User: The target is large ribosomal subunit protein mL53 from Lipomycetaceae.

Target sequence: MMTKYFTSAIVRFDPLSQRKTARIFLARIPPTTRNLIKIRTEFLGKSSTDKPLISVTFRDGKTIDIDPSKESIGDVIERLDRHSRALHLQEQMNS

Starting nanobody, numbered sequentially: EVQLLESGGGLVQPGGSLRLSCAASGFSISDYDMSWVRQAPGKGPEWVSGIFYDIGIPYYARSVEGRFTISRDNSKNTLYLQMNSLRAEDTAVYYCAKISGSPFSGGPRHIDHRGQGTLVTVSS

Predicted starting complex, target first:
């Protein structure tokens, strides 16, 4: 998972859930970049409007919202990496 | 055999601070997700904070984010909750909880043990 261009991440989850997508997402953030990313991890609330969430904001201000109850970790990483690769190419063109 | 013993509760003024401790025995807190749960009078239990045992990342209820800090000392087998900027709505009995099962096995997970609790009262 390419985390270089992440600026913040919000992860909302149920601690008793059998789905592990959100937990694996957090584990895939390298220790070297973990202090550079503003990470907020929240309990999933009792409200019907609260849903499982992975929300990543990138250096260009774009935010990608993902429902970890509906997507596998592989699909989550591919969606995030697609935007990271676009930013990486843009950075190389500007150097 | 598994025991969890909470301490550090008390009476405190709004804006004050308390530090809760949970001494664990019969298991290693480094092997299980640990959490704090509270129950206000006449209300159901509410998640407060937890910590992932394998990556050490804390998580918080939105109502306590920025005010409470969970930590652990694996060498003392003790879980902590630092509570700052306390409010009247934080008044509750606070319980230390051990979550069963591996998050990676796909089996059911539940709170399998909790302590007797420690009372926190925030009152002017």
């Amino acid at each position: 998972m390419m985390t270089k261009y992440f600026t913040s991440a919000i992860v909302r989850f149920d601690p008793l859930s059998q789905r592990k997508t959100a937990r694996i997402f957090l584990a895939r953030i390298p220790p070297t970049t973990r202090n550079l990313i503003k990470i907020r991890t929240e309990f999933l609330g009792k409200s019907s409007t609260d849903k499982p969430l992975i929300s990543v904001t990138f250096r260009d201000g774009k935010t990608i919202d993902i429902d970890p109850s509906k997507e596998s970790i592989g699909d989550v990483i591919e969606r995030l990496d697609r935007h990271s690769r676009a930013l990486h190419l843009q950075e190389q063109m500007n150097s | 055999e598994v025991q969890l013993l909470e301490s550090g509760g008390g009476l405190v003024q709004p804006g004050g601070s308390l530090r809760l401790s949970c001494a664990a025995s019969g298991f290693s807190i480094s092997d299980y997700d640990m959490s704090w749960v509270r129950q206000a009078p006449g209300k159901g239990p509410e998640w407060v904070s937890g910590i992932f045992y394998d990556i050490g990342i804390p998580y918080y209820a939105r109502s306590v984010e920025g005010r409470f800090t969970i930590s652990r000392d694996n060498s003392k087998n003790t879980l902590y909750l630092q509570m700052n900027s306390l409010r009247a709505e934080d008044t509750a009995v606070y319980y230390c909880a051990k979550i069963s099962g591996s998050p990676f096995s796909g089996g059911p997970r539940h709170i399998d043990h909790r302590g007797q609790g420690t009372l926190v009262t925030v009152s002017s």

All structures and binding outcomes here are computed predictions, not measurements.

Does G107D improve binding?

Advisor: No, predicted binding is about the same. In the binder's CDR3, Gly107 only grazes the target's Gln18. Aspartate gains a backbone hydrogen bond with target Lys20, but binder Phe104 loses its packing against target Arg23, so the changes may cancel. The starting sequence remains the working design.

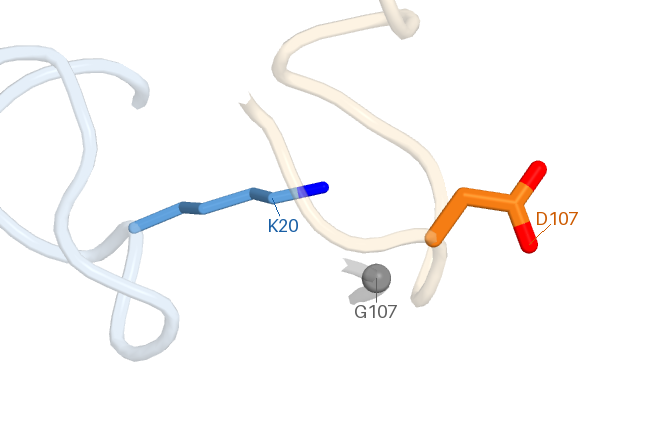
G107D beside target Lys20, with the old side chain gray, the new one orange and target residues blue. Here and below, any dashes link polar atoms that lie close in one sampled model; the text follows the consensus of the predictions, so the two can differ.

User: Say whether D33Y/I55L raises binding.

Advisor: It doesn't; it sharply lowers predicted binding. Asp33 in CDR1 forms a salt bridge with target Arg23, and Ile55 in CDR2 rests against target Leu26 and Ala27. The mutant has no reliable pose. Losing the charge pair is a plausible cause, though leucine may contribute.

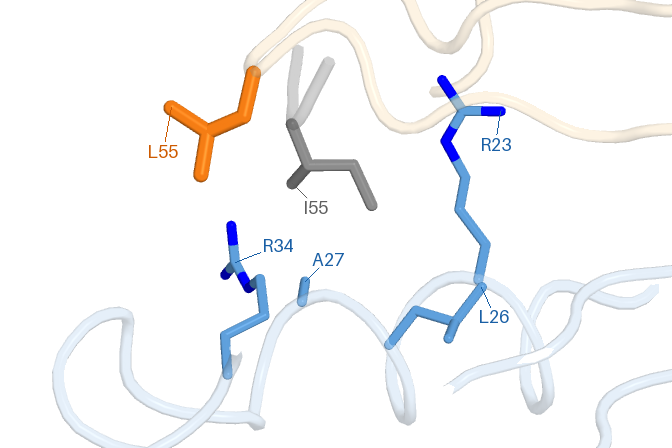
I55L laid onto the working design's pose, with target Arg23, Leu26, Ala27 and Arg34.

User: What is the expected effect of D33E/F52Q?

Advisor: It is expected to diminish binding greatly. Glutamate lengthens the acid paired with target Arg23, while glutamine replaces a CDR2 ring lying against target Phe13, Arg23 and Leu26. No dependable complex emerges, so poor salt-bridge geometry and lost hydrophobic packing are only possibilities.

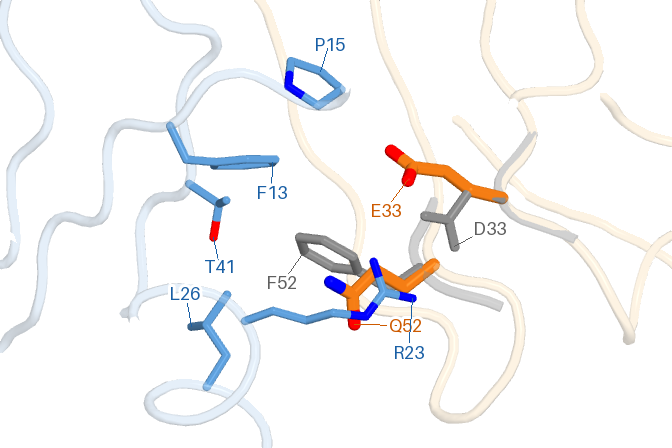
D33E/F52Q laid onto the working design's pose, with target Phe13, Arg23 and Leu26.

User: Classify F52M/Y59Q as affinity-enhancing, affinity-reducing or neutral.

Advisor: Strongly affinity-enhancing in the prediction, and it becomes the working design. Met52 keeps the ring's contacts with target Phe13, Arg23 and Leu26. Also in CDR2, Tyr59 lies against target Phe13, Pro15, Thr41 and Phe43. Gln59 trades the Pro15 contact for Glu42 and hydrogen-bonds to the target backbone at Phe13 and Glu42. Its amide can both donate and accept hydrogen bonds, which probably suits this exposed backbone, but neither mutation can be credited alone.

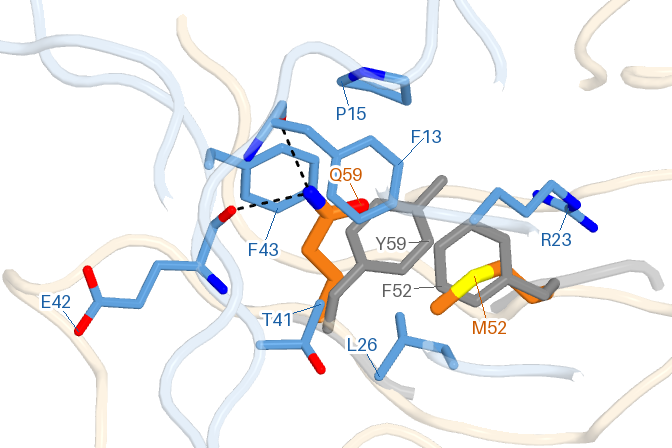
F52M/Y59Q with target Phe13, Pro15, Arg23, Leu26 and Thr41 to Phe43.

User: Would the binder bind better or worse after F104Y?

Advisor: Better, according to the prediction, so Tyr104 joins the working design. Phe104 in CDR3 leans on the target's helical Arg23 and Ile24. Tyrosine keeps both contacts, reaches target Ala27, and adds a hydrogen bond to Arg23 and a backbone one with Lys20. The hydroxyl likely gives the arginine a polar partner without sacrificing ring packing.

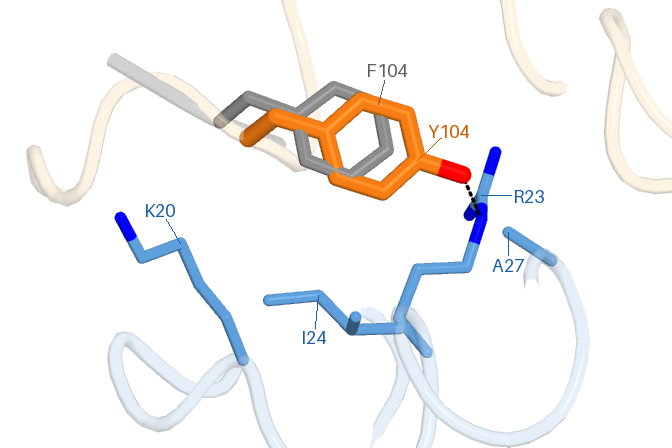
F104Y with target Lys20, Arg23, Ile24 and Ala27.

User: I need a binder at least as good as the working design. Does Q59Y/R109Y clear that bar?

Advisor: No, it is predicted to fall far short. It removes Gln59's amide along with CDR3's Arg109, which hydrogen-bonds to the target's Pro15 backbone and touches Leu16. The mutant cannot be placed reliably, so blaming the lost hydrogen bonds is tentative.

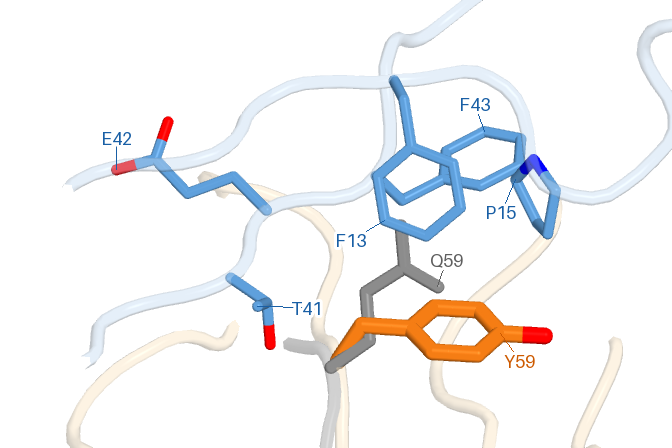
Q59Y with target Phe13, Pro15 and Thr41 to Phe43.

User: Is S105R/G106R an improvement?

Advisor: No, a predicted regression. Both CDR3 positions merely brush target Lys20 before and after, and binder Arg62 stops packing against target Glu42. The arginines gain no firm contact and may be repelled by this basic stretch of the target.

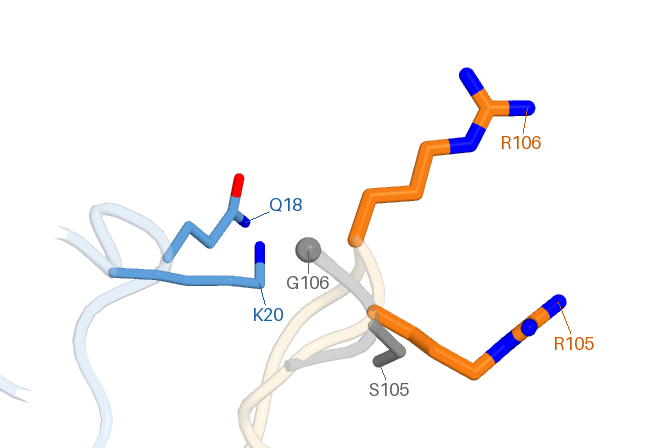
S105R/G106R with target Gln18 and Lys20.

User: Say whether P103A/G107D raises binding.

Advisor: It doesn't; modelled binding drops steeply. Ala103 in CDR3 keeps proline's contact with target Arg23. Binder Asp107 and Ser102 gain backbone hydrogen bonds with target Gln18, so the contacts don't explain the drop. Since G107D alone is neutral in the starting design, losing proline's rigidity is a reasonable suspect.

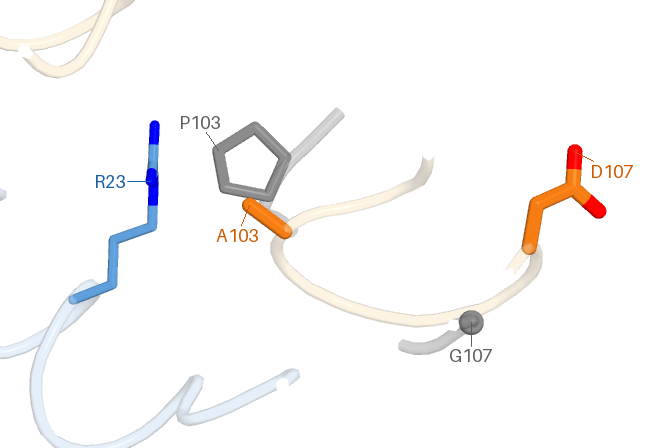
P103A/G107D with target Arg23.

User: What should I expect from Q59E/P103E?

Advisor: Greatly diminished binding is expected, with no trustworthy pose. Glu59 has glutamine's shape but cannot donate a side-chain hydrogen bond to the target backbone, and Glu103 removes the proline resting on target Arg23. Either could be responsible.

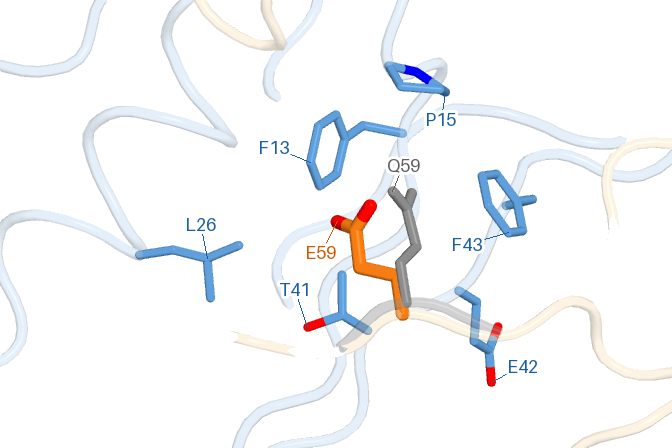
Q59E laid onto the working design's pose, with target Phe13, Pro15, Leu26 and Thr41 to Phe43.

User: How would you classify Q59N/R109L?

Advisor: As strongly affinity-reducing in the model. Asn59 still touches target Phe13, Thr41 and Phe43 but loses the backbone hydrogen bonds, presumably because it is shorter. Leu109 keeps contact with target Leu16 without arginine's bond to Pro15. Binder Tyr104 also loses its bond with target Lys20, and a new salt bridge from binder Asp33 to target Arg19 apparently doesn't compensate.

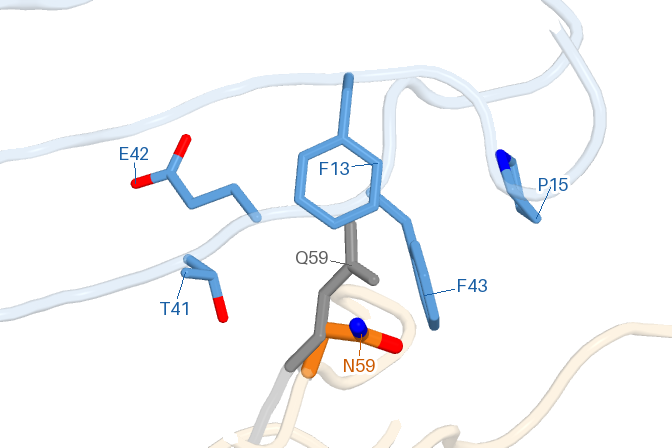
Q59N with target Phe13, Pro15 and Thr41 to Phe43.

User: Is binding better or worse after Q59Y/R109M?

Advisor: Much worse, as modelled. Tyr59 resumes its original packing and Met109 sits against target Leu16, but neither keeps its predecessor's hydrogen bonding to the target backbone. Framework Trp47 also loses contact with target Pro15. These losses may add up, though each mutation's share is unclear.

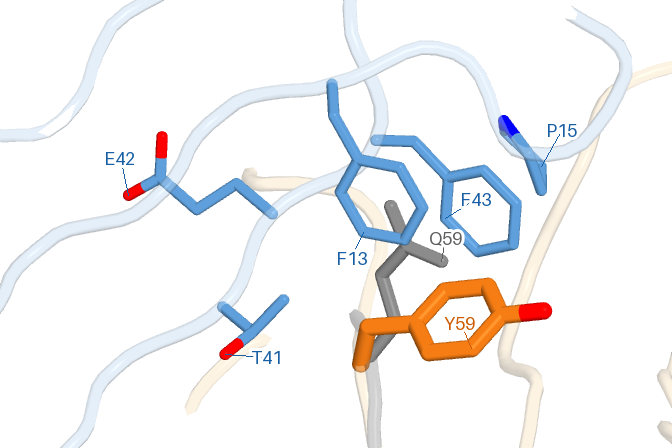
Q59Y with target Phe13, Pro15 and Thr41 to Phe43.

User: Does Q59S/Y104F at least match the working design?

Advisor: No, its predicted binding falls far short. Ser59 touches target Phe13, Thr41 and Phe43 without glutamine's bonds to the backbone. Phe104 keeps its packing but cannot hydrogen-bond to target Arg23 as tyrosine does. Packing alone seems a poor substitute for these polar contacts.

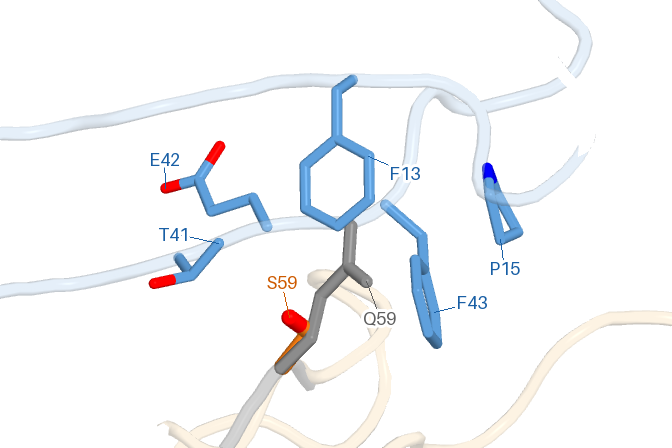
Q59S with target Phe13, Pro15 and Thr41 to Phe43.

User: Does Y53R/G107R improve binding?

Advisor: No, it is a large predicted regression. Before and after, CDR2 position 53 only skims target Arg23, and position 107 target Gln18. Binder Met52 loses its contact with target Phe13. Extra positive charge near the basic helix is a likely liability.

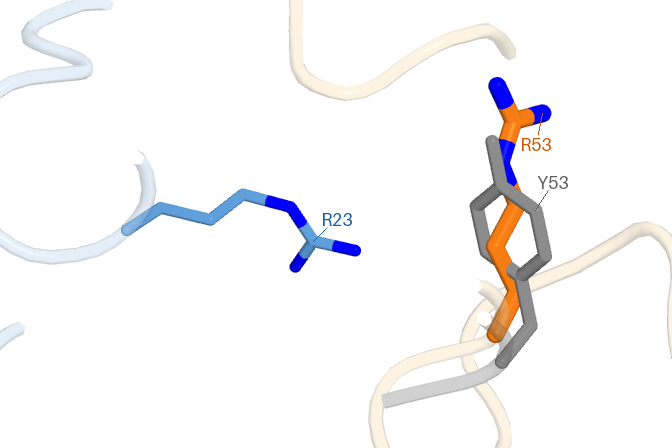
Y53R with target Arg23.

User: Say whether I99Y/P108L raises binding.

Advisor: It doesn't; computed binding is far lower. In CDR3, Ile99 meets target Leu16, while Pro108 lightly touches target Gln18. A bulky tyrosine might crowd Leu16, or losing proline might reshape the loop, but there is no reliable pose to settle it.

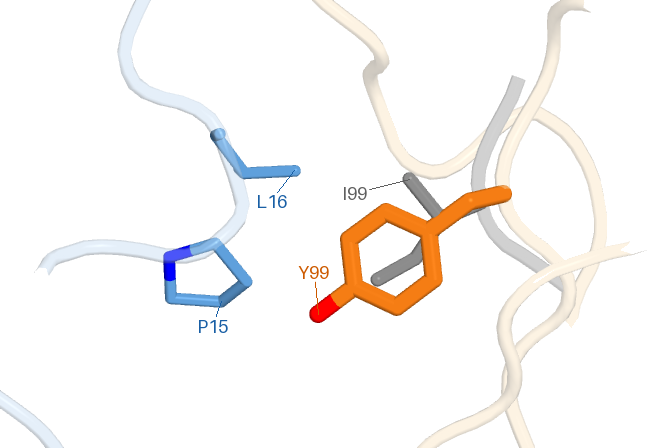
I99Y laid onto the working design's pose, with target Pro15 and Leu16.

User: What is the expected effect of D33E/P58A?

Advisor: Binding is expected to diminish severely, and the complex is uncertain. Asp33 pairs with target Arg23, whereas CDR2's Pro58 scarcely reaches target Thr41. Another poor result with Glu33 suggests that the acid's length matters, although the proline could be supporting the neighbouring Gln59.

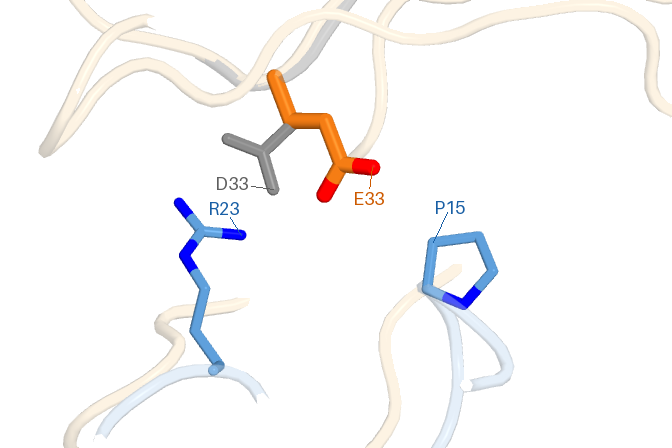
D33E laid onto the working design's pose, with target Pro15 and Arg23.

User: Classify the I57L/Q59Y mutant.

Advisor: Affinity-reducing, by prediction. Leu57 in CDR2 keeps isoleucine's contacts with target Leu26 and Arg34, while Tyr59 again forfeits the bonds to the target's Phe13 and Glu42 backbone. That points toward position 59 without isolating it.

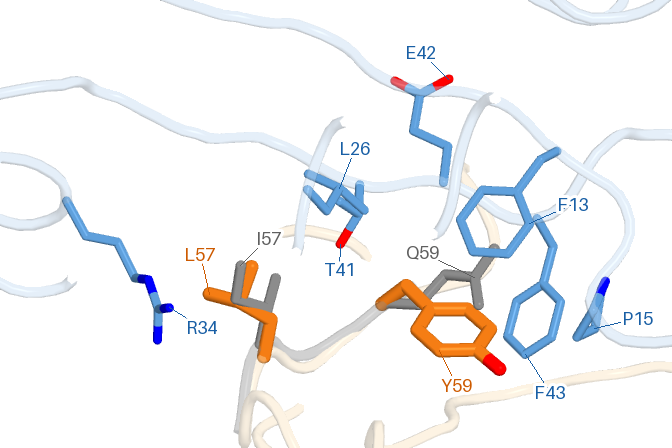
I57L/Q59Y with target Phe13, Pro15, Leu26, Arg34 and Thr41 to Phe43.

User: Would binding be better or worse after S102D/R109M?

Advisor: Better in the prediction, and both mutations enter the working design. Ser102 has no stable target contact, but Asp102 makes a backbone hydrogen bond with target Arg19, as do binder Pro103, Ser105 and Gly107. Met109 gives up the bond to target Pro15, keeps Leu16, adds packing against Arg19 and removes a positive charge near Arg23. Binder Tyr104 loses its bond with target Lys20. A less positive CDR3 plausibly settles around Arg19, though methionine doesn't produce that arrangement in Q59Y/R109M, so the credit goes to the pair.

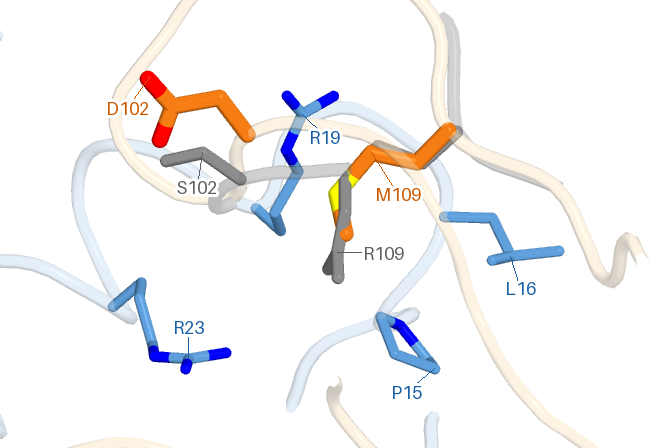
S102D/R109M with target Pro15, Leu16, Arg19 and Arg23.

User: Which design is best overall, and what does this target want?

Advisor: The best carries F52M/Y59Q/S102D/F104Y/R109M and is predicted to bind far better than the start, with a confidently modelled interface.

Its sequence: EVQLLESGGGLVQPGGSLRLSCAASGFSISDYDMSWVRQAPGKGPEWVSGIMYDIGIPQYARSVEGRFTISRDNSKNTLYLQMNSLRAEDTAVYYCAKISGDPYSGGPMHIDHRGQGTLVTVSS

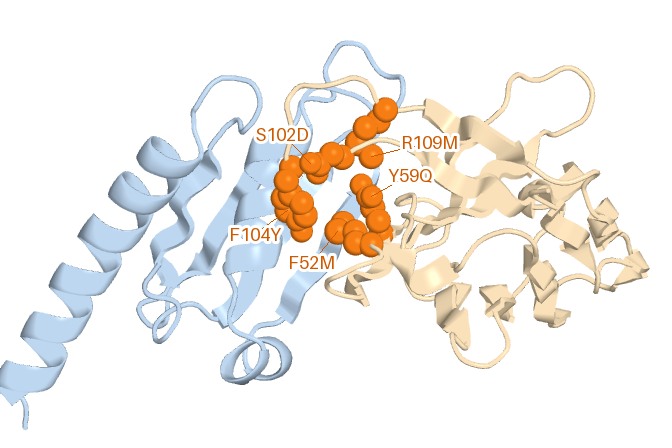
The final complex, with the target pale blue, the binder pale orange and side chains that differ from the start as orange spheres.

Along the target's strand, the predictions favor glutamine at binder position 59, bonding to the backbone of target Phe13 and Glu42. The framework extends that contact: Tyr60 pairs backbone to backbone with target Thr41 and Phe43, Arg62 forms salt bridges with target Glu42 and Asp50, and Glu65 forms one with target Arg40.

At the basic helix, they favor acids and hydrogen-bond partners. Binder Asp33, Asp54 and Tyr104 surround target Arg23, while a CDR3 carrying Asp102, Pro103 and Met109 engages target Arg19. Hydrophobic side chains complete the interface, with binder Met52, Ile55 and Ile57 around target Leu26, and binder Trp47, Ile99 and Met109 around target Leu16.

The predictions disfavor replacing the binder's Gln59 or Asp33, adding arginines near the basic helix, and removing loop prolines, although each of these warnings rests on paired mutations.